The target is a YqcC-like domain-containing protein from an unclassified Halothiobacillus: MGGAIMASKTPSASELFSLLDEIAHILREIGLNTERPTDAAMASTAPFCFDTLAFHAWLEWVFLPRMQQTIEQERNLAAPCNIAPLAEYQFATYAEPTHHLLALLTELDTQINAYFHLPMENQK

The starting binder is a nanobody of 121 residues: EVQLVESGGGLVQPGGSLRLSCAASGRTSSIYNMGWFRQAPGKGRELVASIFIGDGYTYYPDSVEGRFTISRDNAKRMVYLQMNSLRAEDTAVYYCAALAEFSSLNFHLYWGQGTQVTVSS

Predicted structure:
């Protein structure tokens, strides 16, 4: 056996947790944090709970905790994560300064897919 | 895949009206929201109208509310933008957009090619 195999392009779980924390921090910083929604609201079957939650509430209380749990428990994702297009569309209605938040969510898609060895989103 | 084709753009005088159309084809069953964005030269794209496919809820920013109306024809897979009381500042390329979710956390935003609207004397 030769030298050690170096893993150089895959983010660590620790790096992903830092990115998730940074997203949560920016939500608070720009005033988009909320009180915890009801369990019924968070159980909606609509995409991103659009019938019961504001997008930023779904992001804070459903998306971020679920992603953290998935990484902590070493579960697989069934398909590539591609949240940035949703965020781009939804933030177009926001008065708050969301450009940094969108940039972080775009980076998260890249890093999550690299971590889980999933293909990058293909627009074709 | 989803394909979007806009039509109905053109030159119109201030105070005039124009109706844009967007035809959606392909995997349209995964679309839950459609909208219109516009982009003036040197500016970013901005949302001017959107509609949820399920319940028909519509959204408009203040700059166009009361003047623009989004509507849909689900049977023909069409979305329309009726633009009234047009102003010079409405001059832009108008894009149809569709937001779809194919699987959990796998969202796709599709764009048409754009149609030019010019409001000029």
């Amino acid at each position: 056996m030769g030298g050690a195999i170096m893993a150089s392009k895959t983010p660590s779980a620790s790096e992903l947790f830092s990115l998730l924390d940074e997203i949560a921090h920016i939500l608070r910083e720009i005033g988009l944090n909320t009180e915890r929604p009801t369990d019924a609201a968070m159980a909606s079957t609509a995409p991103f709970c659009f019938d019961t939650l504001a997008f930023h509430a779904w992001l804070e209380w459903v998306f971020l905790p679920r992603m953290q749990q998935t990484i902590e428990q070493e579960r697989n994702l069934a398909a590539p994560c591609n949240i940035a297009p949703l965020a781009e569309y939804q933030f177009a209605t926001y008065a708050e300064p969301t450009h940094h938040l969108l940039a972080l969510l775009t980076e998260l898609d890249t890093q999550i897919n690299a971590y889980f060895h999933l293909p990058m989103e293909n627009q074709k | 895949e989803v394909q979007l084709v806009e039509s109905g753009g053109g030159l119109v005088q201030p105070g005039g009206s124009l109706r844009l159309s967007c035809a959606a084809s392909g995997r349209t069953s995964s679309i839950y929201n459609m909208g219109w964005f516009r982009q003036a030269p040197g500016k970013g794209r901005e949302l001017v109208a959107s509609i949820f496919i399920g319940d028909g809820y519509t959204y408009y920013p203040d700059s166009v509310e009361g003047r623009f109306t989004i509507s849909r024809d689900n049977a023909k897979r069409m979305v329309y933008l009726q633009m009234n009381s047009l102003r010079a500042e409405d001059t832009a390329v108008y894009y149809c957009a569709a937001l779809a979710e194919f699987s959990s956390l796998n969202f796709h935003l599709y764009w048409g090619q754009g149609t030019q609207v010019t409001v000029s004397s």

The site spans target helices bearing Trp58, Phe63 and the stretch from Ile83 to Thr93, along with loops bearing Pro47, Phe48, Phe50, Asn82 and Glu121. The binder meets it with its three binding loops (CDR1, CDR2 and CDR3) and part of its framework. Numbering runs sequentially along each chain and follows no antibody scheme.

Every structure and effect on binding here comes from computation, not experiment. Each design makes one or more swaps in the working design, meaning the best one so far.

## Design 1: H108T

Q: His108 in CDR3 lies against the target's Glu121 and hydrogen-bonds to it. Is H108T likely to harm binding?

A: Yes, it is likely harmful, and the starting design stays. The variant cannot be placed reliably on the target, so its contacts are unknown. Threonine may be too short to reach Glu121.

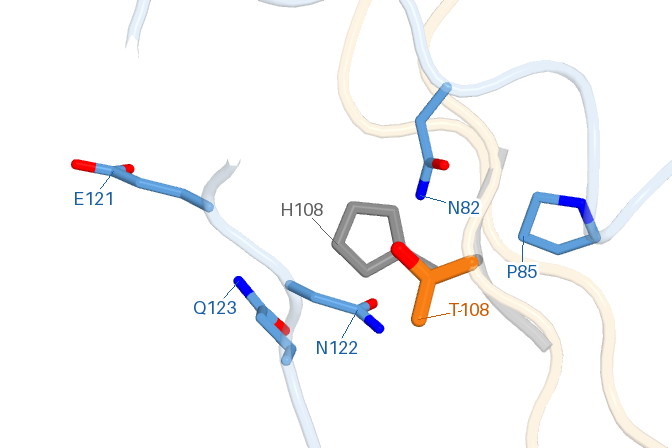
H108T, with the old side chain in gray, the new one in orange, and target residues including Asn82, Pro85 and Glu121 in blue. Throughout, dashed lines are the polar contacts of just the one model drawn; some don't hold up in repeat predictions, and the text doesn't count them.

## Design 2: Y32S, Y59K, L99M

Q: The binder's Tyr32 rests on target Pro47 and Phe48, its Tyr59 on Thr93, and its Leu99 on Leu86 and Tyr89. What do Y32S, Y59K and L99M together mean for binding?

A: Reduced binding is predicted, and the swaps are dropped. Met99 keeps leucine's partners, but Ser32 makes no lasting contact and Lys59 only grazes target Phe50. Binder Leu105 also leaves target Trp58. Losing the aromatic rings is a plausible cause, though no swap is isolated.

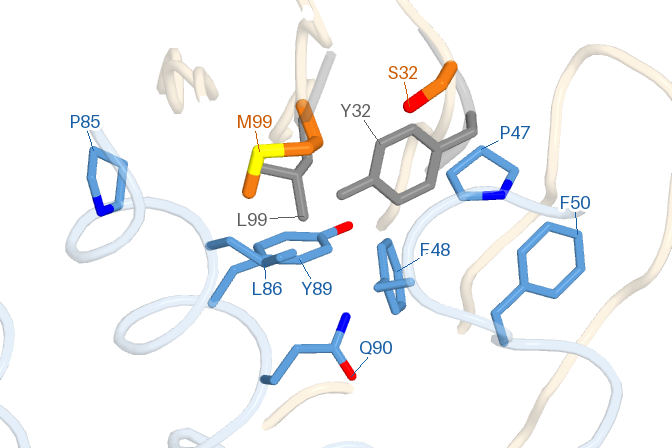
L99M and Y32S near target Pro47, Phe48, Leu86 and Tyr89.

## Design 3: N33T, F107Y

Q: Asn33 in CDR1 hydrogen-bonds to target Tyr89. Phe107 in CDR3 touches target Phe48, Ile83 and Leu86 while its backbone bonds to Asn82. Should N33T with F107Y count as a gain-of-binding variant?

A: No, it is predicted to lose heavily and is set aside. No dependable pose emerges. Threonine might miss the bond to Tyr89, or the added hydroxyl at 107 might suit its nonpolar neighbours poorly.

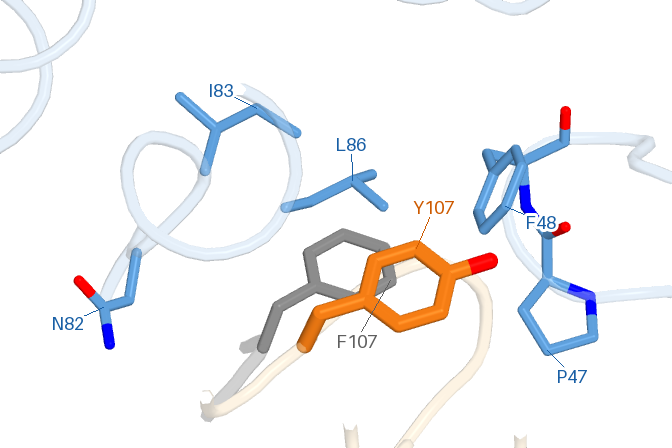
F107Y laid onto the earlier design's pose, beside target Phe48, Asn82, Ile83 and Leu86.

## Design 4: Y32F, Y59W, S103A

Q: The binder's Tyr32 meets target Pro47 and Phe48, its Tyr59 meets Thr93, and its Ser103 brushes Ala79. True or false: with Y32F, Y59W and S103A, it no longer binds as well as the working design.

A: False; it is predicted to bind far better and becomes the working design. Phe32 adds target Phe50 to its partners, while Trp59 and Ala103 keep the old contacts. Binder Asn106 gains a hydrogen bond to the backbone of target Pro80. A ring without a hydroxyl may fit the nonpolar loop better, and tryptophan may cover Thr93 more fully, but the credit cannot be divided.

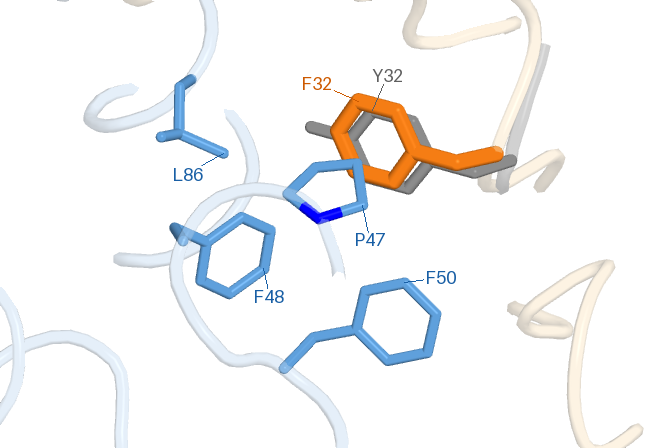
Y32F with target Pro47, Phe48, Phe50 and Leu86.

## Design 5: S50W, L99V, E101W

Q: The binder's Ser50 and Glu101 skim target Tyr89 and Pro47, respectively, and its Leu99 sits against Leu86 and Tyr89. Do S50W, L99V and E101W raise binding?

A: They don't; they lower predicted binding sharply and are discarded. The pose is too uncertain to read. The tryptophans may crowd the interface, and valine may fall short of leucine's partners.

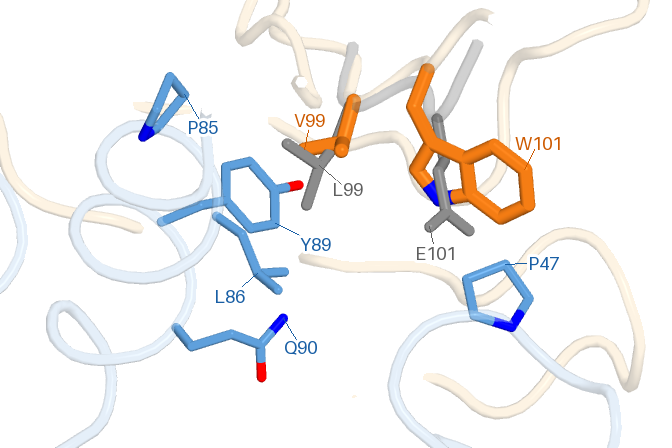
L99V and E101W laid onto the earlier design's pose, near target Pro47, Leu86 and Tyr89.

## Design 6: N106S

Q: Asn106 in CDR3 hydrogen-bonds to the backbone of target Pro80. Does the N106S variant lose affinity?

A: Yes, predicted affinity falls, so asparagine stays. Ser106 makes the same bond, and the contacts do not explain the loss.

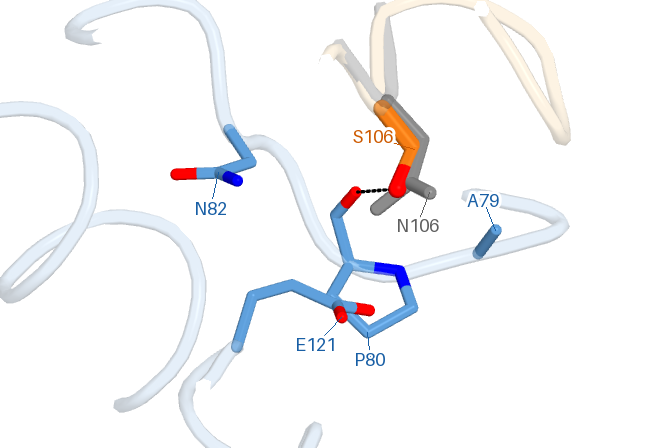
N106S with target Ala79, Pro80, Asn82 and Glu121.

## Design 7: F32I, S50L, W59Y

Q: The binder's Phe32 covers target Pro47, Phe48 and Phe50, its Ser50 just reaches Tyr89, and its Trp59 lies on Thr93. Are F32I, S50L and W59Y likely to be harmful?

A: Yes, the set is likely harmful and is not kept. Ile32 loses target Phe50, although Leu50 settles against Tyr89 and both Tyr59 and binder Leu47 touch Thr93. The smaller side chains at 32 and 59 may give up more than Leu50 adds.

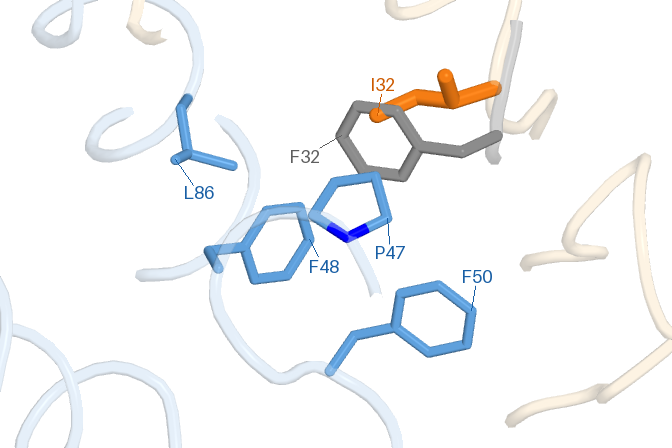
F32I beside target Pro47, Phe48, Phe50 and Leu86.

## Design 8: F107Q, H108N

Q: The binder's Phe107 touches target Ile83 and Leu86 and bonds to Asn82, while its His108 bonds to Glu121. What is the consequence of F107Q with H108N?

A: Greatly reduced binding is predicted, and the working design stands. With no trustworthy pose, the cause is uncertain. Polar glutamine is probably a poor substitute for the ring, and asparagine may not reach Glu121.

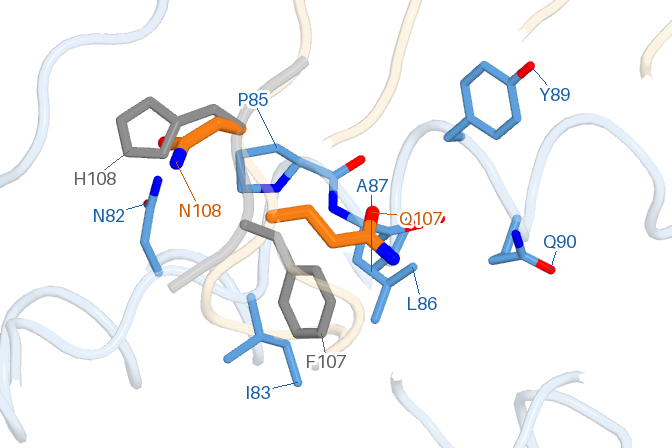
F107Q and H108N laid onto the earlier design's pose, with target Asn82, Ile83, Pro85 and Leu86.

## Design 9: S104E, L105F

Q: In CDR3, Ser104 lightly contacts target Arg66. Its neighbour Leu105 leans on target Trp58 and Phe63 and bonds to Asn82, backbone to backbone. Should S104E with L105F be considered a gain-of-binding variant?

A: Yes, it gains predicted binding, and both swaps enter the working design. Glu104 forms a salt bridge with Arg66. Phe105 keeps leucine's contacts and extends to target Arg66 and Met67. Elsewhere, the binder's Glu101 settles on Pro47 and its Asn106 bonds to Glu121. Charge pairing and fuller packing may both contribute.

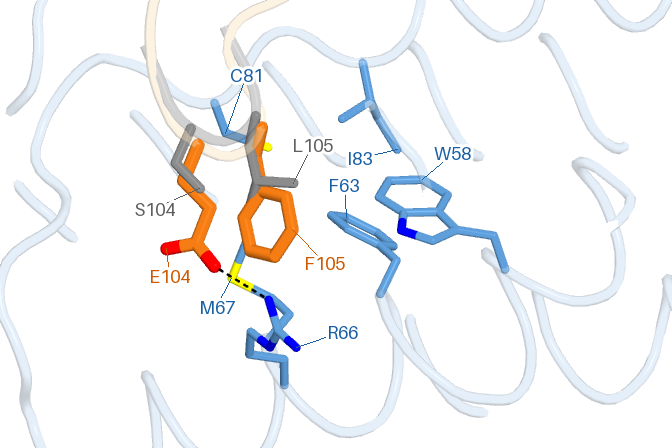
L105F and S104E among target Trp58, Phe63, Arg66 and Met67.

## Design 10: F107N

Q: Binder Phe107 holds target Asn82 through its backbone and sits against Ile83 and Leu86. True or false: with F107N, the binder no longer matches the working design.

A: True, it is expected to bind less well, and phenylalanine stays. Asn107 retains the Asn82 bonds and the Leu86 contact but loses Ile83. This suggests that nonpolar packing matters here in addition to the backbone bonds.

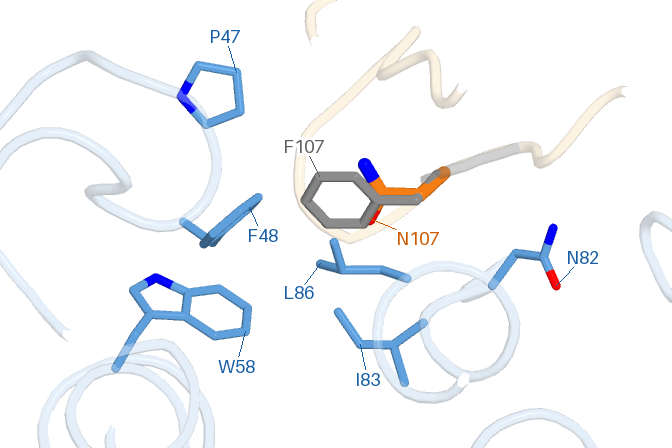
F107N with target Phe48, Asn82, Ile83 and Leu86.

## Design 11: W59S

Q: Trp59 in CDR2 rests on target Thr93. Does W59S raise binding?

A: It doesn't; it lowers computed binding and is dropped. Ser59 has no stable partner, and binder Leu47 shifts from target Ala92 to Thr93. The binder's Glu104 gains a salt bridge to Arg75 and its Phe105 reaches Cys81, yet these apparently cannot replace the broad tryptophan ring.

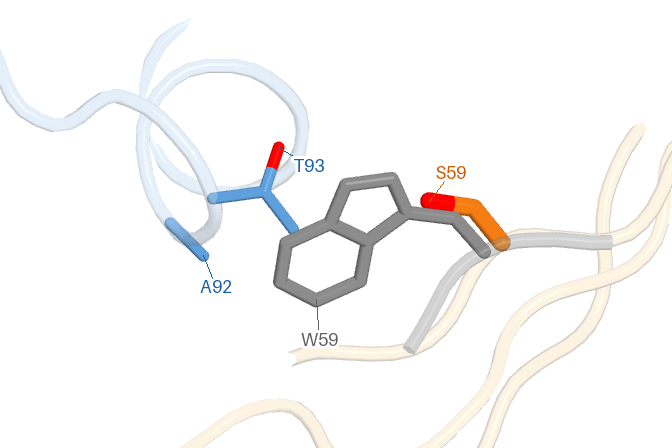
W59S beside target Ala92 and Thr93.

## Design 12: D55T, E101K, F107L

Q: The binder's Asp55 grazes target Phe50, its Glu101 touches Pro47, and its Phe107 engages Asn82, Ile83 and Leu86. Does the variant with D55T, E101K and F107L lose affinity?

A: Yes, a large loss is predicted, and none is kept. Thr55 now lies against Phe50, while Lys101 and Leu107 retain the old partners. Binder Phe105, however, trades target Trp58 for Leu77 and Cys81. That shift or the charge reversal at 101 could be responsible.

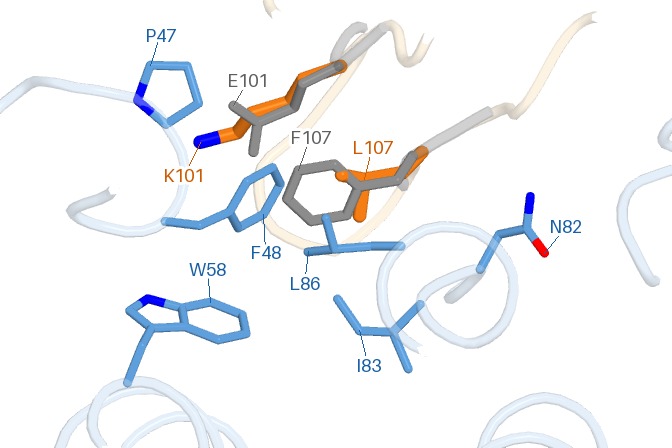
F107L and E101K near target Pro47, Trp58, Ile83 and Leu86.

## Design 13: F107W

Q: Binder Phe107 lies on target Ile83 and Leu86, with its backbone bonded to Asn82. Is F107W a gain-of-binding swap?

A: No, modelled binding drops steeply, so the working design is unchanged. Trp107 reaches target Trp58 and Phe63 but loses the backbone-to-backbone bond with Asn82. The binder's Phe105 moves from Trp58 to Leu77 and Cys81, its Phe32 loses Phe50, and its Glu101 loses Pro47. The larger ring seems to gain contacts by displacing its neighbours.

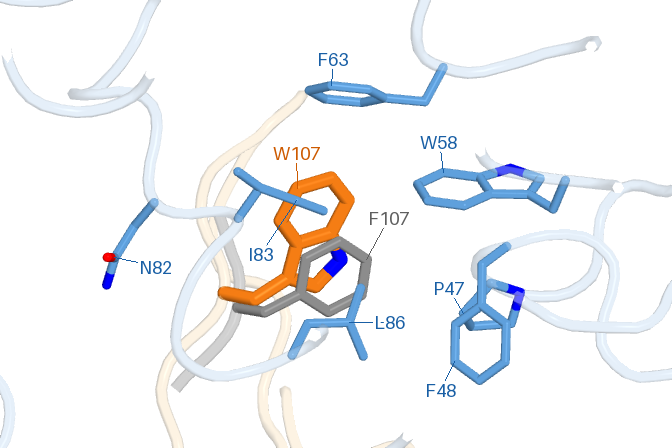
F107W among target Trp58, Phe63, Asn82, Ile83 and Leu86.

## Design 14: F32W, N33D, F107Y

Q: The binder's Phe32 touches target Pro47, Phe48 and Phe50, its Asn33 bonds to Tyr89, and its Phe107 meets Asn82, Ile83 and Leu86. True or false: F32W, N33D and F107Y leave it weaker than the working design.

A: True, it is predicted to bind far less well, and the swaps are discarded. Asp33 and Tyr107 keep the old contacts, while Trp32 exchanges target Phe50 for Leu86. The binder's Ser50 loses Tyr89, its Phe52 loses Phe48, and its Phe105 again leaves Trp58 for Leu77 and Cys81. Added bulk may unsettle the interface, despite a new salt bridge from binder Glu104 to Arg75.

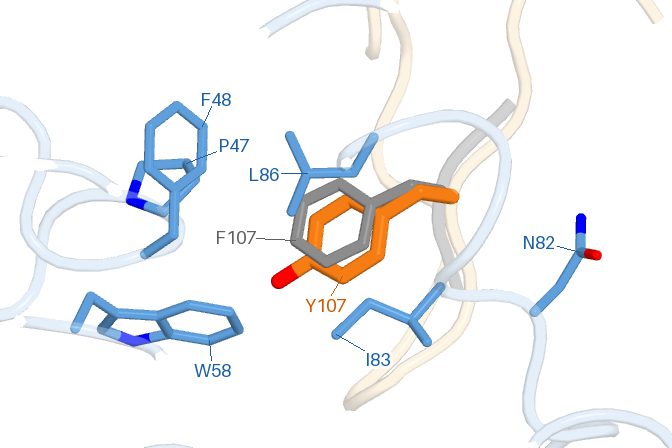
F107Y with target Trp58, Asn82, Ile83 and Leu86.

## Design 15: Y57R

Q: Tyr57 in CDR2 has no consistent contact with the target. Does Y57R raise binding?

A: It does in the prediction, and it joins the working design. Arg57 hydrogen-bonds to the backbone of target Phe50. Its long, flexible side chain probably brings a donor to a carbonyl that tyrosine misses.

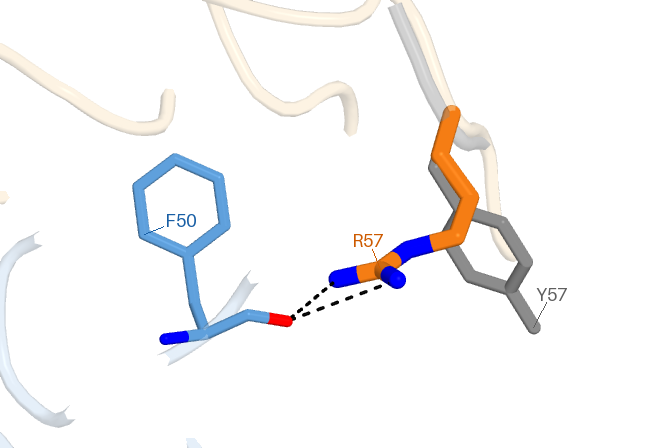
Y57R beside target Phe50.

## Design 16: L99A

Q: Leu99 in CDR3 nestles against target Leu86 and Tyr89. Does the L99A variant lose affinity?

A: Yes, computed affinity falls, and leucine stays. Ala99 keeps Tyr89 but loses Leu86, and binder Ser50 comes away from Tyr89. Although the binder's Phe32 now reaches Leu86 and its Phe107 reaches Trp58, alanine likely leaves a gap against the helix.

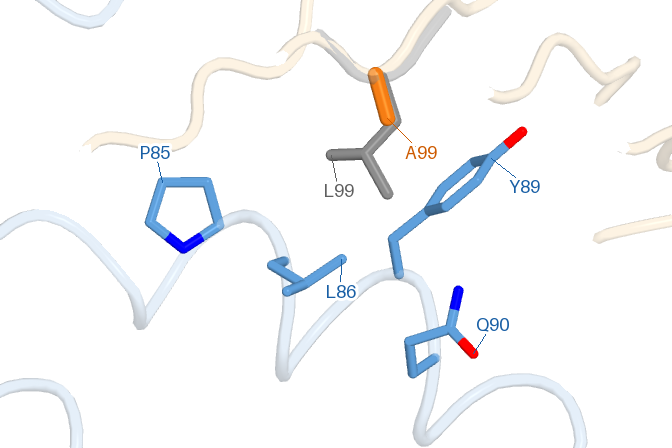
L99A with target Pro85, Leu86, Tyr89 and Gln90.

## What the predictions favor

The best design overall is design 15, which carries Y32F, Y57R, Y59W, S103A, S104E and L105F and is predicted to bind far better than the start, with a confidently modelled interface.

Its sequence is: EVQLVESGGGLVQPGGSLRLSCAASGRTSSIFNMGWFRQAPGKGRELVASIFIGDGRTWYPDSVEGRFTISRDNAKRMVYLQMNSLRAEDTAVYYCAALAEFAEFNFHLYWGQGTQVTVSS

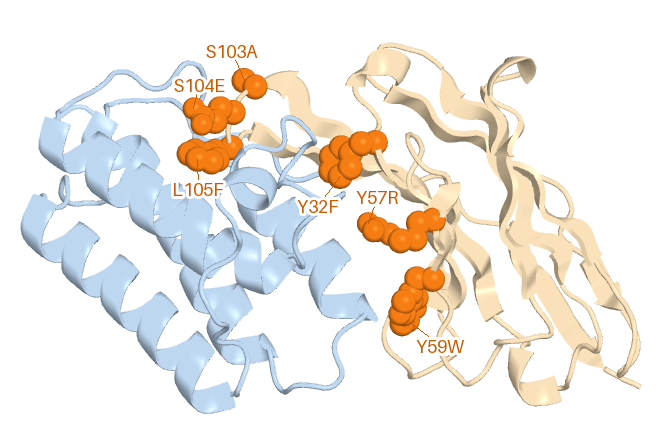
The whole final complex, with the target in pale blue, the binder in pale orange, and side chains that differ from the start as orange spheres.

The predictions favor closely fitted nonpolar side chains in CDR3: Phe105 against target Trp58 and Phe63, Phe107 against Ile83 and Leu86, and Leu99 against Leu86 and Tyr89. The backbones of binder positions 105 and 107 fasten this loop to target Asn82. In the other binder loops, Phe32 suits the target's Pro47, Phe48 and Phe50, and Trp59 suits Thr93.

Around that core, the favored polar residues each have a partner on the target: Asn33 has Tyr89, Arg57 the Phe50 backbone, Glu104 the charge of Arg66, Asn106 the Pro80 backbone, and His108 Glu121. The support for binder positions 32, 33, 104 and 105 comes only from combined swaps.

The predictions discourage shrinking binder positions 59, 99, 106 or 108, and changes that draw residue 105 off target Trp58. They also argue against replacing Phe107, where the small, polar asparagine costs binding and the bulkier tryptophan costs far more.